Engineer: An arginine on a helix is our landmark on this target, a bacterial GNAT family N-acetyltransferase.

The target sequence is: MREGPPQEEQAAADAPALETRVDQRLCYSLSFFARGELVGRAQLHFHDQRTVDIVDLFVVPERRGRGLGKAILRHCLTVARTLGARVVTAHTAPANRPAYRLFLSLGFRPCQEEHHLELDLDRI

The starting binder, a nanobody of 113 residues, is: EVQLVESGGGVVQPGGSLRLSCVASRITIRGSVMAWYRQTPGNQRDWLATIFTDGDTYYADSVKGRFTVSRDNAKNTVYLQMNSLRPEDTALYYCRDFDDGYWGQGTLVTVSS

In silico complex, binder last:
């Protein structure tokens, strides 16, 4: 614990010494293009250096049902691995069966919490 | 109140087979995504398999090729066929309604070497 010299906020001997710790968390936005046209989006939200949450995975409606969502998710996983992640998490509502099926198809495991899925990148 | 009742657990030798059943009441599984989990003491429940309403299935790597999940909507029942059982498959096995998150009470499988 650092005992600092008197400053404007610490001018009196009775003032408590404060320590500030600042943490940053990275958020990456991914846009996916085929032949120059946007086909999908996703975000990667790092909770720490090893754990990333996939958020807002999106495939443009006219491209759905053609395997593009799986390809986009694979690219997300490749980017996550390259950025140092070991665990990837995702959350999906129970009614969102296409998303649930998509995550399972790439090896995500449903957790005990029903909305939470995770993938250990070292096991694929 | 929804109930999921697992049965078919028991003691079996390594290499043996068991078929687990999960009978649902007060829901119709025809429209439900159903899953199997297992739990060892002191650990969280581990996901094993999911079966969709169209019959499509997904498995954890640890059981792929050995376990088969199936459904019989007329009997409101989900099955887990377990083949080539190993001592590490010893656990309490749970059925789950993924859509609403209901759990059964579990059925014990013991694989004794």
């Amino acid at each position: 614990m650092r005992e600092g010299p008197p400053q404007e906020e610490q001018a009196a001997a009775d003032a408590p010494a404060l320590e500030t710790r600042v943490d940053q968390r990275l958020c990456y936005s991914l846009s996916f293009f085929a032949r120059g046209e946007l086909v999908g989006r996703a975000q990667l939200h790092f909770h720490d250096q090893r754990t990333v949450d996939i958020v807002d995975l999106f495939v443009v409606p006219e491209r759905r049902g053609r395997g593009l969502g799986k390809a986009i998710l694979r690219h997300c996983l490749t980017v996550a691995r390259t950025l140092g992640a070991r665990v990837v998490t995702a959350h999906t509502a129970p009614a969102n069966r296409p998303a649930y099926r998509l995550f399972l198809s790439l090896g995500f495991r449903p957790c005990q919490e029903e909305h939470h899925l995770e993938l250990d990148l070292d096991r694929i | 109140e929804v109930q999921l009742v697992e049965s078919g657990g028991g003691v079996v030798q390594p290499g043996g087979s068991l078929r687990l059943s999960c009978v649902a009441s007060r829901i119709t599984i025809r429209g439900s995504v159903m899953a199997w989990y297992r739990q060892t003491p002191g650990n969280q429940r581990d996901w094993l398999a999911t079966i969709f309403t169209d019959g499509d299935t997904y498995y954890a790597d640890s059981v792929k090729g050995r376990f088969t999940v199936s459904r019989d909507n007329a009997k409101n029942t989900v099955y887990l066929q377990m083949n080539s059982l190993r001592p590490e498959d010893t656990a309490l096995y749970y059925c789950r309604d993924f859509d609403d998150g209901y759990w059964g009470q579990g059925t014990l499988v013991t694989v004794s070497s």

Analyst: That arginine is target R101. Numbering runs sequentially along each chain, so the nanobody's positions follow no antibody scheme. Every structure and every shift in binding we discuss is a prediction, with no measurement behind it.

Engineer: Would V33A, in the binder's CDR1, help or hurt the interaction with the target?

Analyst: It is predicted to hurt. Alanine trims a branched hydrophobic side chain to a methyl group, but neither the start nor the variant has a reliable placement on the target, so contacts cannot explain the result. The start remains the current lead.

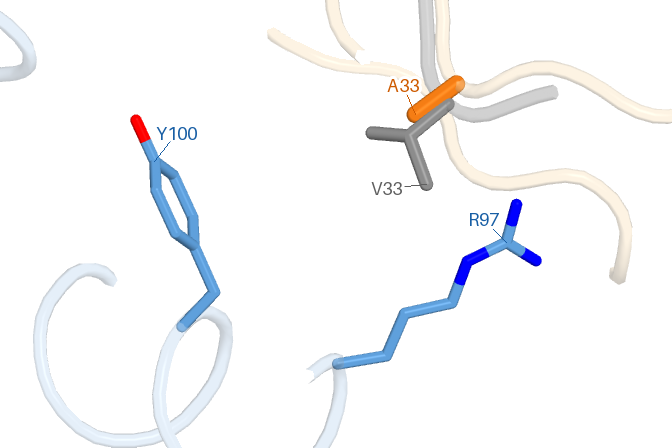
Binder change V33A with target R97 and Y100, showing the old side chain in gray, the new one in orange and target residues in blue. Dashes in these pictures mark polar contacts in a single prediction; the discussion ignores those that don't recur across predictions.

Engineer: Evaluate D56R in CDR2: better binder, worse binder, or equivalent?

Analyst: A worse binder, as modelled. The change turns a short acidic side chain into a long basic one. Neither version docks convincingly, so I cannot point to a particular repulsion. Binder D56 stays.

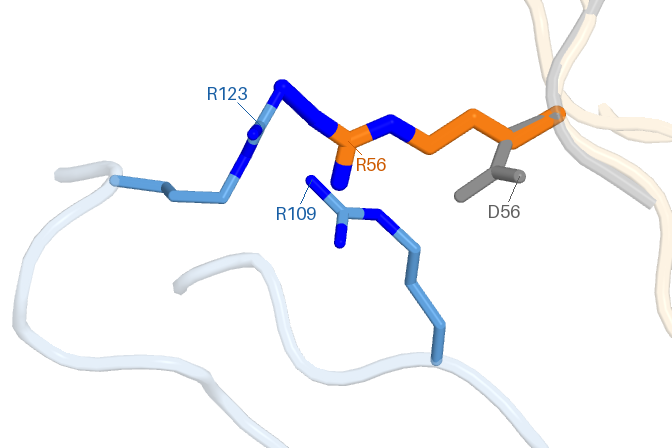
D56R with target R109 and R123, the old binder laid onto the new pose.

Engineer: Is the Y58W variant, also in CDR2, worth pursuing for binding?

Analyst: No, it is expected to bind worse than the start. Tryptophan offers a larger aromatic surface and gives up the hydroxyl, but the binder's placement remains uncertain.

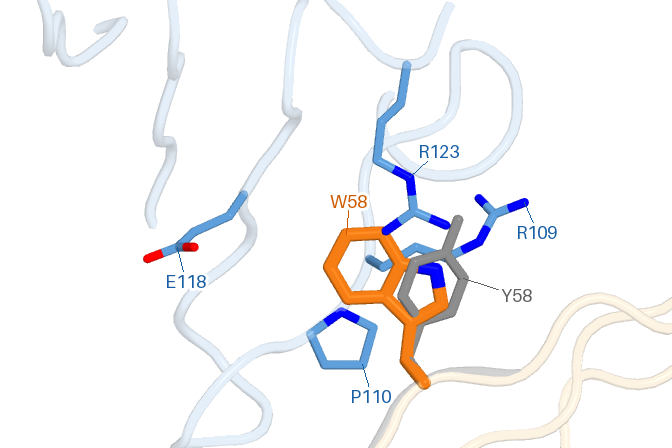
Y58W with target R109, P110, E118 and R123, the old binder laid onto the new pose.

Engineer: Would Y58E help or hurt at that same position?

Analyst: Hurt, by the prediction. A flexible acid replaces the ring, again without a trustworthy arrangement to interpret. Tyrosine fares better than both a larger aromatic and a charged residue, and it stays.

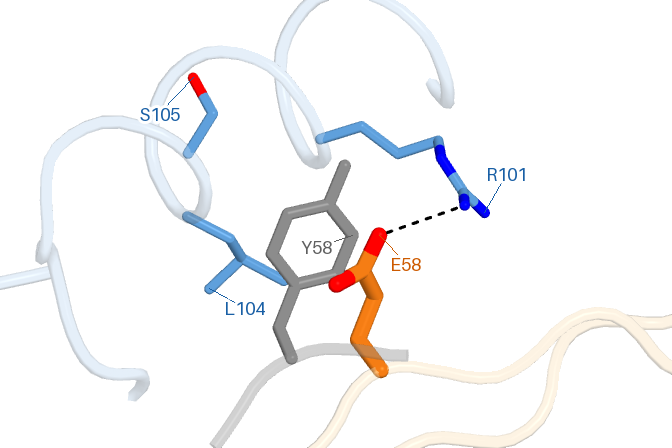
Y58E with target R101, L104 and S105.

Engineer: How does D99I in CDR3 compare: better, worse, or equivalent?

Analyst: Worse in predicted binding. Isoleucine exchanges a negative charge for hydrophobic bulk. With the complex unsettled before and after, the cause is unclear, and the binder keeps D99.

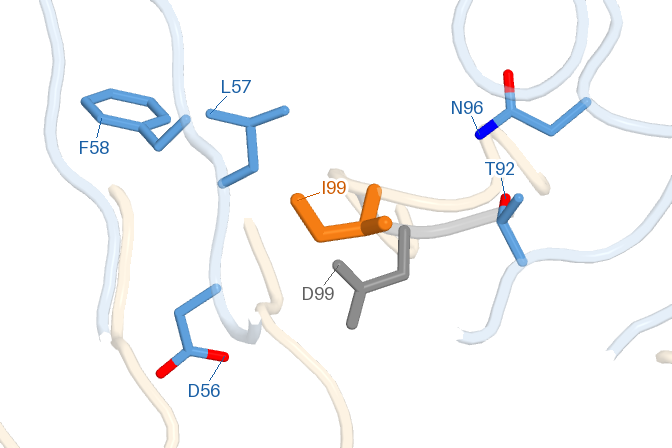
D99I with the target's D56, L57, F58, T92 and N96, the old binder laid onto the new pose.

Engineer: Is D54M in CDR2 worth pursuing?

Analyst: No, its computed binding is worse. This also swaps an acid for a nonpolar side chain, though a more flexible one, and no dependable interface emerges. The start is still the current lead.

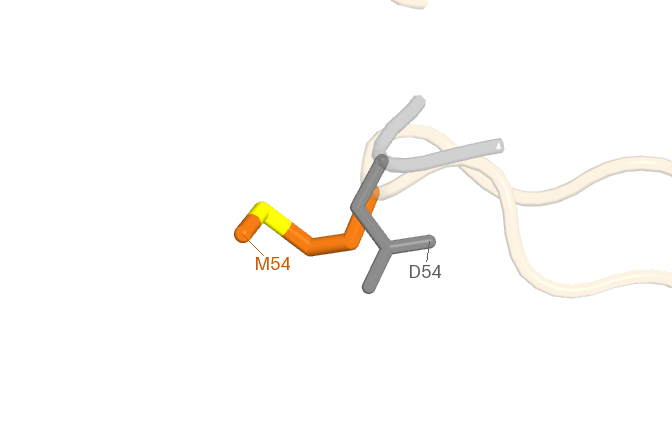
D54M, the old binder laid onto the new pose, with no target residue close enough to draw.

Engineer: Back in CDR1, would V33W help or hurt?

Analyst: It is expected to hurt. Both shrinking and enlarging this valine now fare worse. That may mean its size suits the position, but without a credible docking geometry the inference is weak. Valine stays.

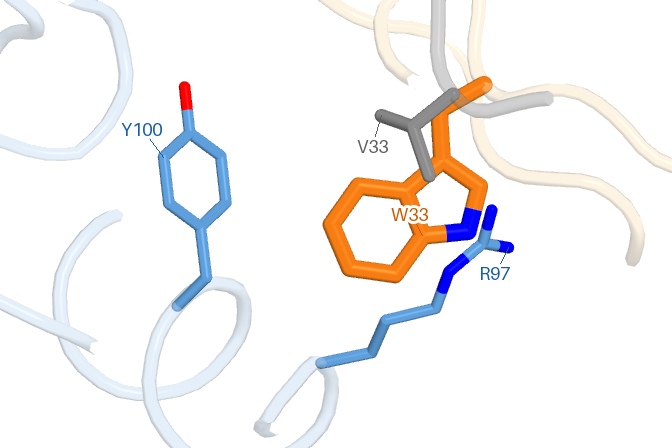
V33W with target R97 and Y100.

Engineer: Evaluate F98R in CDR3: better binder, worse binder, or equivalent?

Analyst: A better binder in the prediction. With phenylalanine the nanobody has no clear placement; with arginine it takes one up, resting R98 against target P94 and hydrogen bonding to target Y100. Arginine combines a long nonpolar stem with a polar tip, which plausibly suits a patch offering both a proline ring and hydrogen bond partners. This variant becomes the current lead.

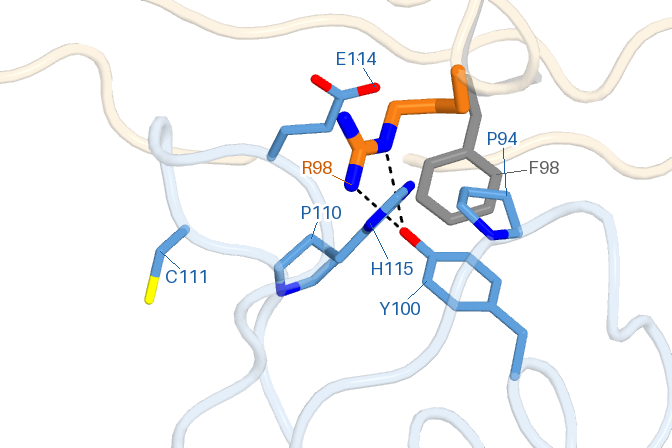
F98R with target P94, Y100, P110, C111, E114 and H115.

Engineer: On that background, is D54E in CDR2 worth pursuing?

Analyst: Yes, it is predicted to bind better. Binder D54 already forms a salt bridge with target R101, and E54 preserves it. Glutamate carries the same charge one methylene farther out, so it may meet the arginine with less strain. D54E is carried forward.

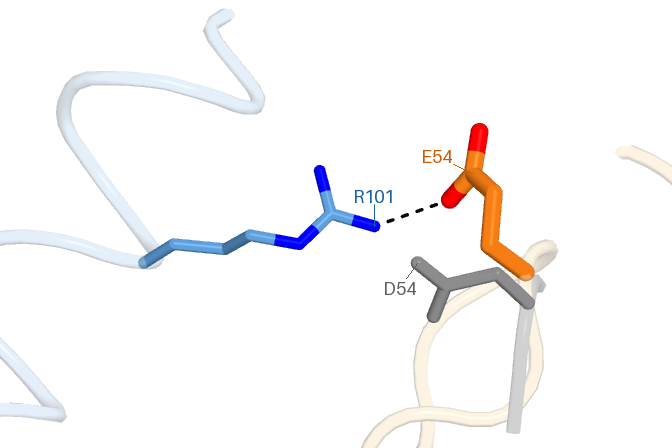
D54E with target R101.

Engineer: Would Y58P in CDR2 help or hurt the interaction?

Analyst: Hurt, and by a large predicted margin. In the current lead, binder Y58 lies against target R101, L104 and S105; with proline, the nanobody no longer has a well-defined position. Proline removes the broad ring covering that helical surface and also restricts the backbone, and either effect could be responsible. Y58 stays.

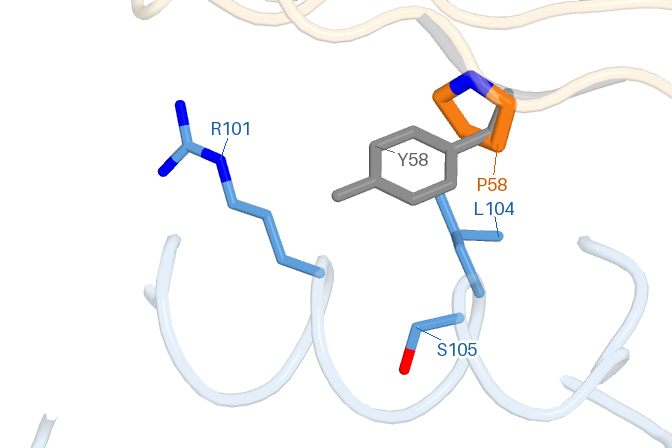
Y58P laid onto the earlier design's pose, with target R101, L104 and S105.

Engineer: Is R30S in CDR1 better, worse, or equivalent?

Analyst: Better, as computed. Neither arginine nor serine makes a lasting contact with the target here, so the contacts do not explain the gain. Removing a positive charge might ease the approach to an arginine-rich site, but that is conjecture. R30S joins the current lead.

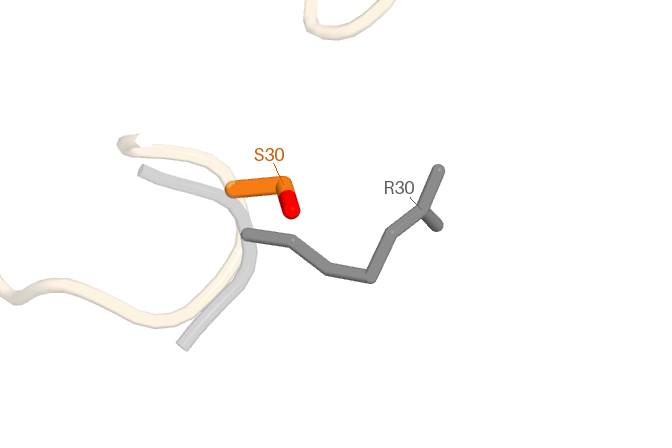
R30S, with no target residue close enough to draw.

Engineer: Is the neighbouring change G31D worth pursuing?

Analyst: No, it is modelled to bind worse. Binder G31 hydrogen bonds through its backbone to target R97, whereas aspartate only grazes that residue. Farther away, binder framework residues Q44 and W103 lose their contact with target Q112. An acid near an arginine sounds attractive, but glycine may allow a backbone shape that seats the whole nanobody better. The glycine is retained.

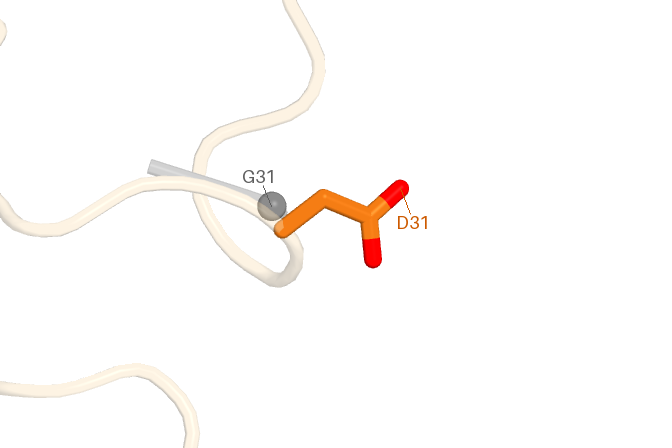
G31D, with no target residue near enough to be shown.

Engineer: Would F52S in CDR2 help or hurt?

Analyst: It is predicted to hurt badly. Binder F52 nestles among target R97, Y100, R101 and L104, and with serine the complex loses its defined arrangement. The phenyl ring probably fills a nonpolar patch formed by the leucine, the tyrosine and the arginine stems, which a small polar side chain cannot cover. F52 stays.

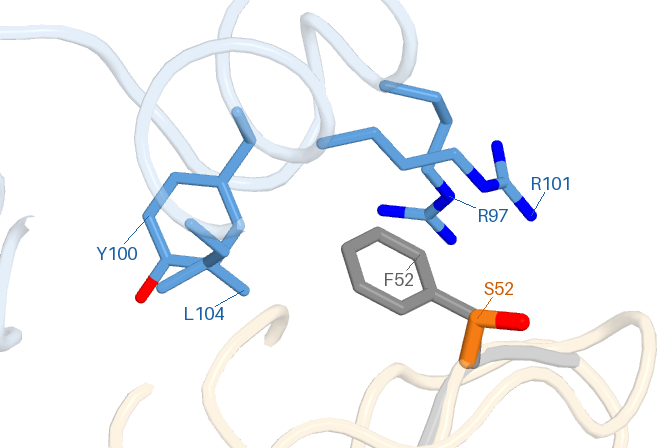
F52S laid onto the earlier design's pose, with target R97, Y100, R101 and L104.

Engineer: Evaluate D56N in CDR2: better, worse, or equivalent?

Analyst: A far worse binder in the prediction. Binder D56 makes a salt bridge with target R101, and the asparagine variant cannot be placed reliably. Asparagine is nearly the same size but neutral, which suggests that the charge is what matters. The earlier setback with arginine at this position fits that reading. The current lead keeps D56.

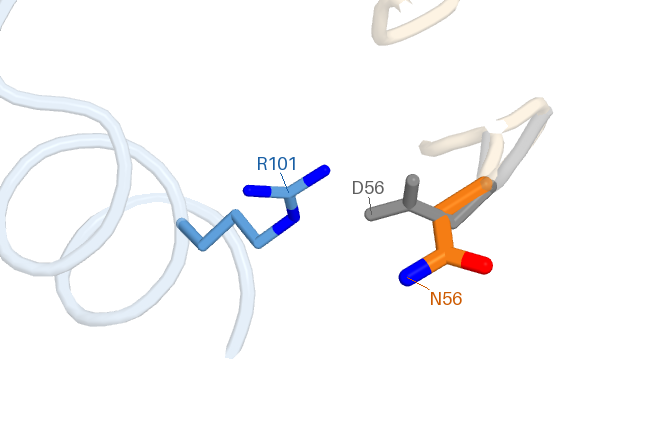
D56N laid onto the earlier design's pose, with target R101.

Engineer: Is R96S, in the binder's CDR3, worth pursuing?

Analyst: Yes, it is expected to bind far better. Binder R96 hydrogen bonds to the backbone of target Q112, while serine has no persistent contact of its own. The gains appear elsewhere: binder Y37 now hydrogen bonds to the backbone of target P110 and leans on target C111, and binder R98 gains a hydrogen bond to the C111 backbone. The bulky arginine may have been keeping its neighbours from settling against this loop. R96S enters the current lead.

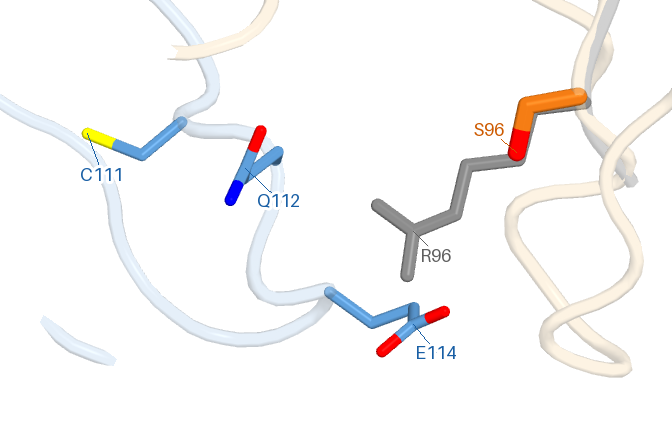
R96S with target C111, Q112 and E114.

Engineer: Would S32K in CDR1 help or hurt?

Analyst: Neither, really; predicted binding is about the same. Serine and lysine each just brush target R97, so the extra length and charge probably point mostly toward solvent. The change is not carried forward.

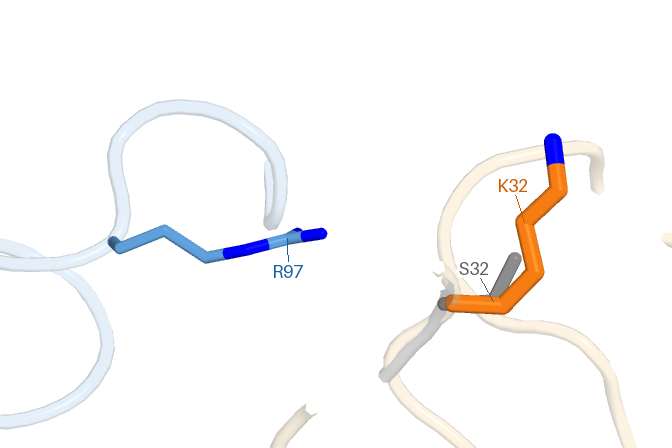
S32K with target R97.

Engineer: Which design comes out best overall?

Analyst: The one carrying R30S+D54E+R96S+F98R. It is predicted to bind far better than the start, and its interface is modelled with confidence.

Its sequence is: EVQLVESGGGVVQPGGSLRLSCVASRITISGSVMAWYRQTPGNQRDWLATIFTEGDTYYADSVKGRFTVSRDNAKNTVYLQMNSLRPEDTALYYCSDRDDGYWGQGTLVTVSS

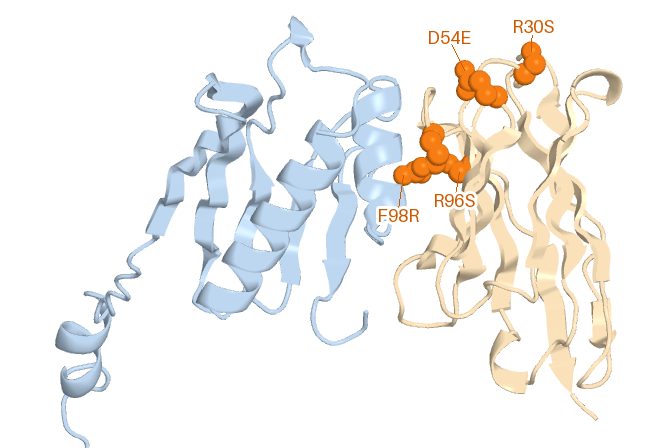
The whole final complex, with the target in pale blue, the binder in pale orange and the side chains that differ from the start as orange spheres.

Engineer: What does this target want from a binder?

Analyst: Along the target's helix, the predictions favor acids and aromatic rings. Binder E54 and D56 both pair with target R101, and binder D99 pairs with target R97. Binder F52 covers the patch between those arginines, while binder Y58 lies over target L104 and S105. Target R97 also meets the binder's V33 side chain and G31 backbone.

Along the target's loops, they favor hydrogen bonds to the backbone. Binder R98 reaches the main chain of target C111, Q112 and E113, and binder Y37 that of P110 and C111, with a small serine at binder position 96 apparently leaving them room. Other framework residues complete the surface, though no variant tests them: binder W47 sits against target L104, R109 and P110, binder D46 pairs with target R109, and binder Q44, R45 and W103 gather around target Q112.

On the binder, the predictions prefer serine to arginine at position 30 and show no preference between serine and lysine at 32. They argue against neutralizing D56, removing the rings at 52 and 58, putting aspartate in place of G31, or restoring the bulky arginine at 96.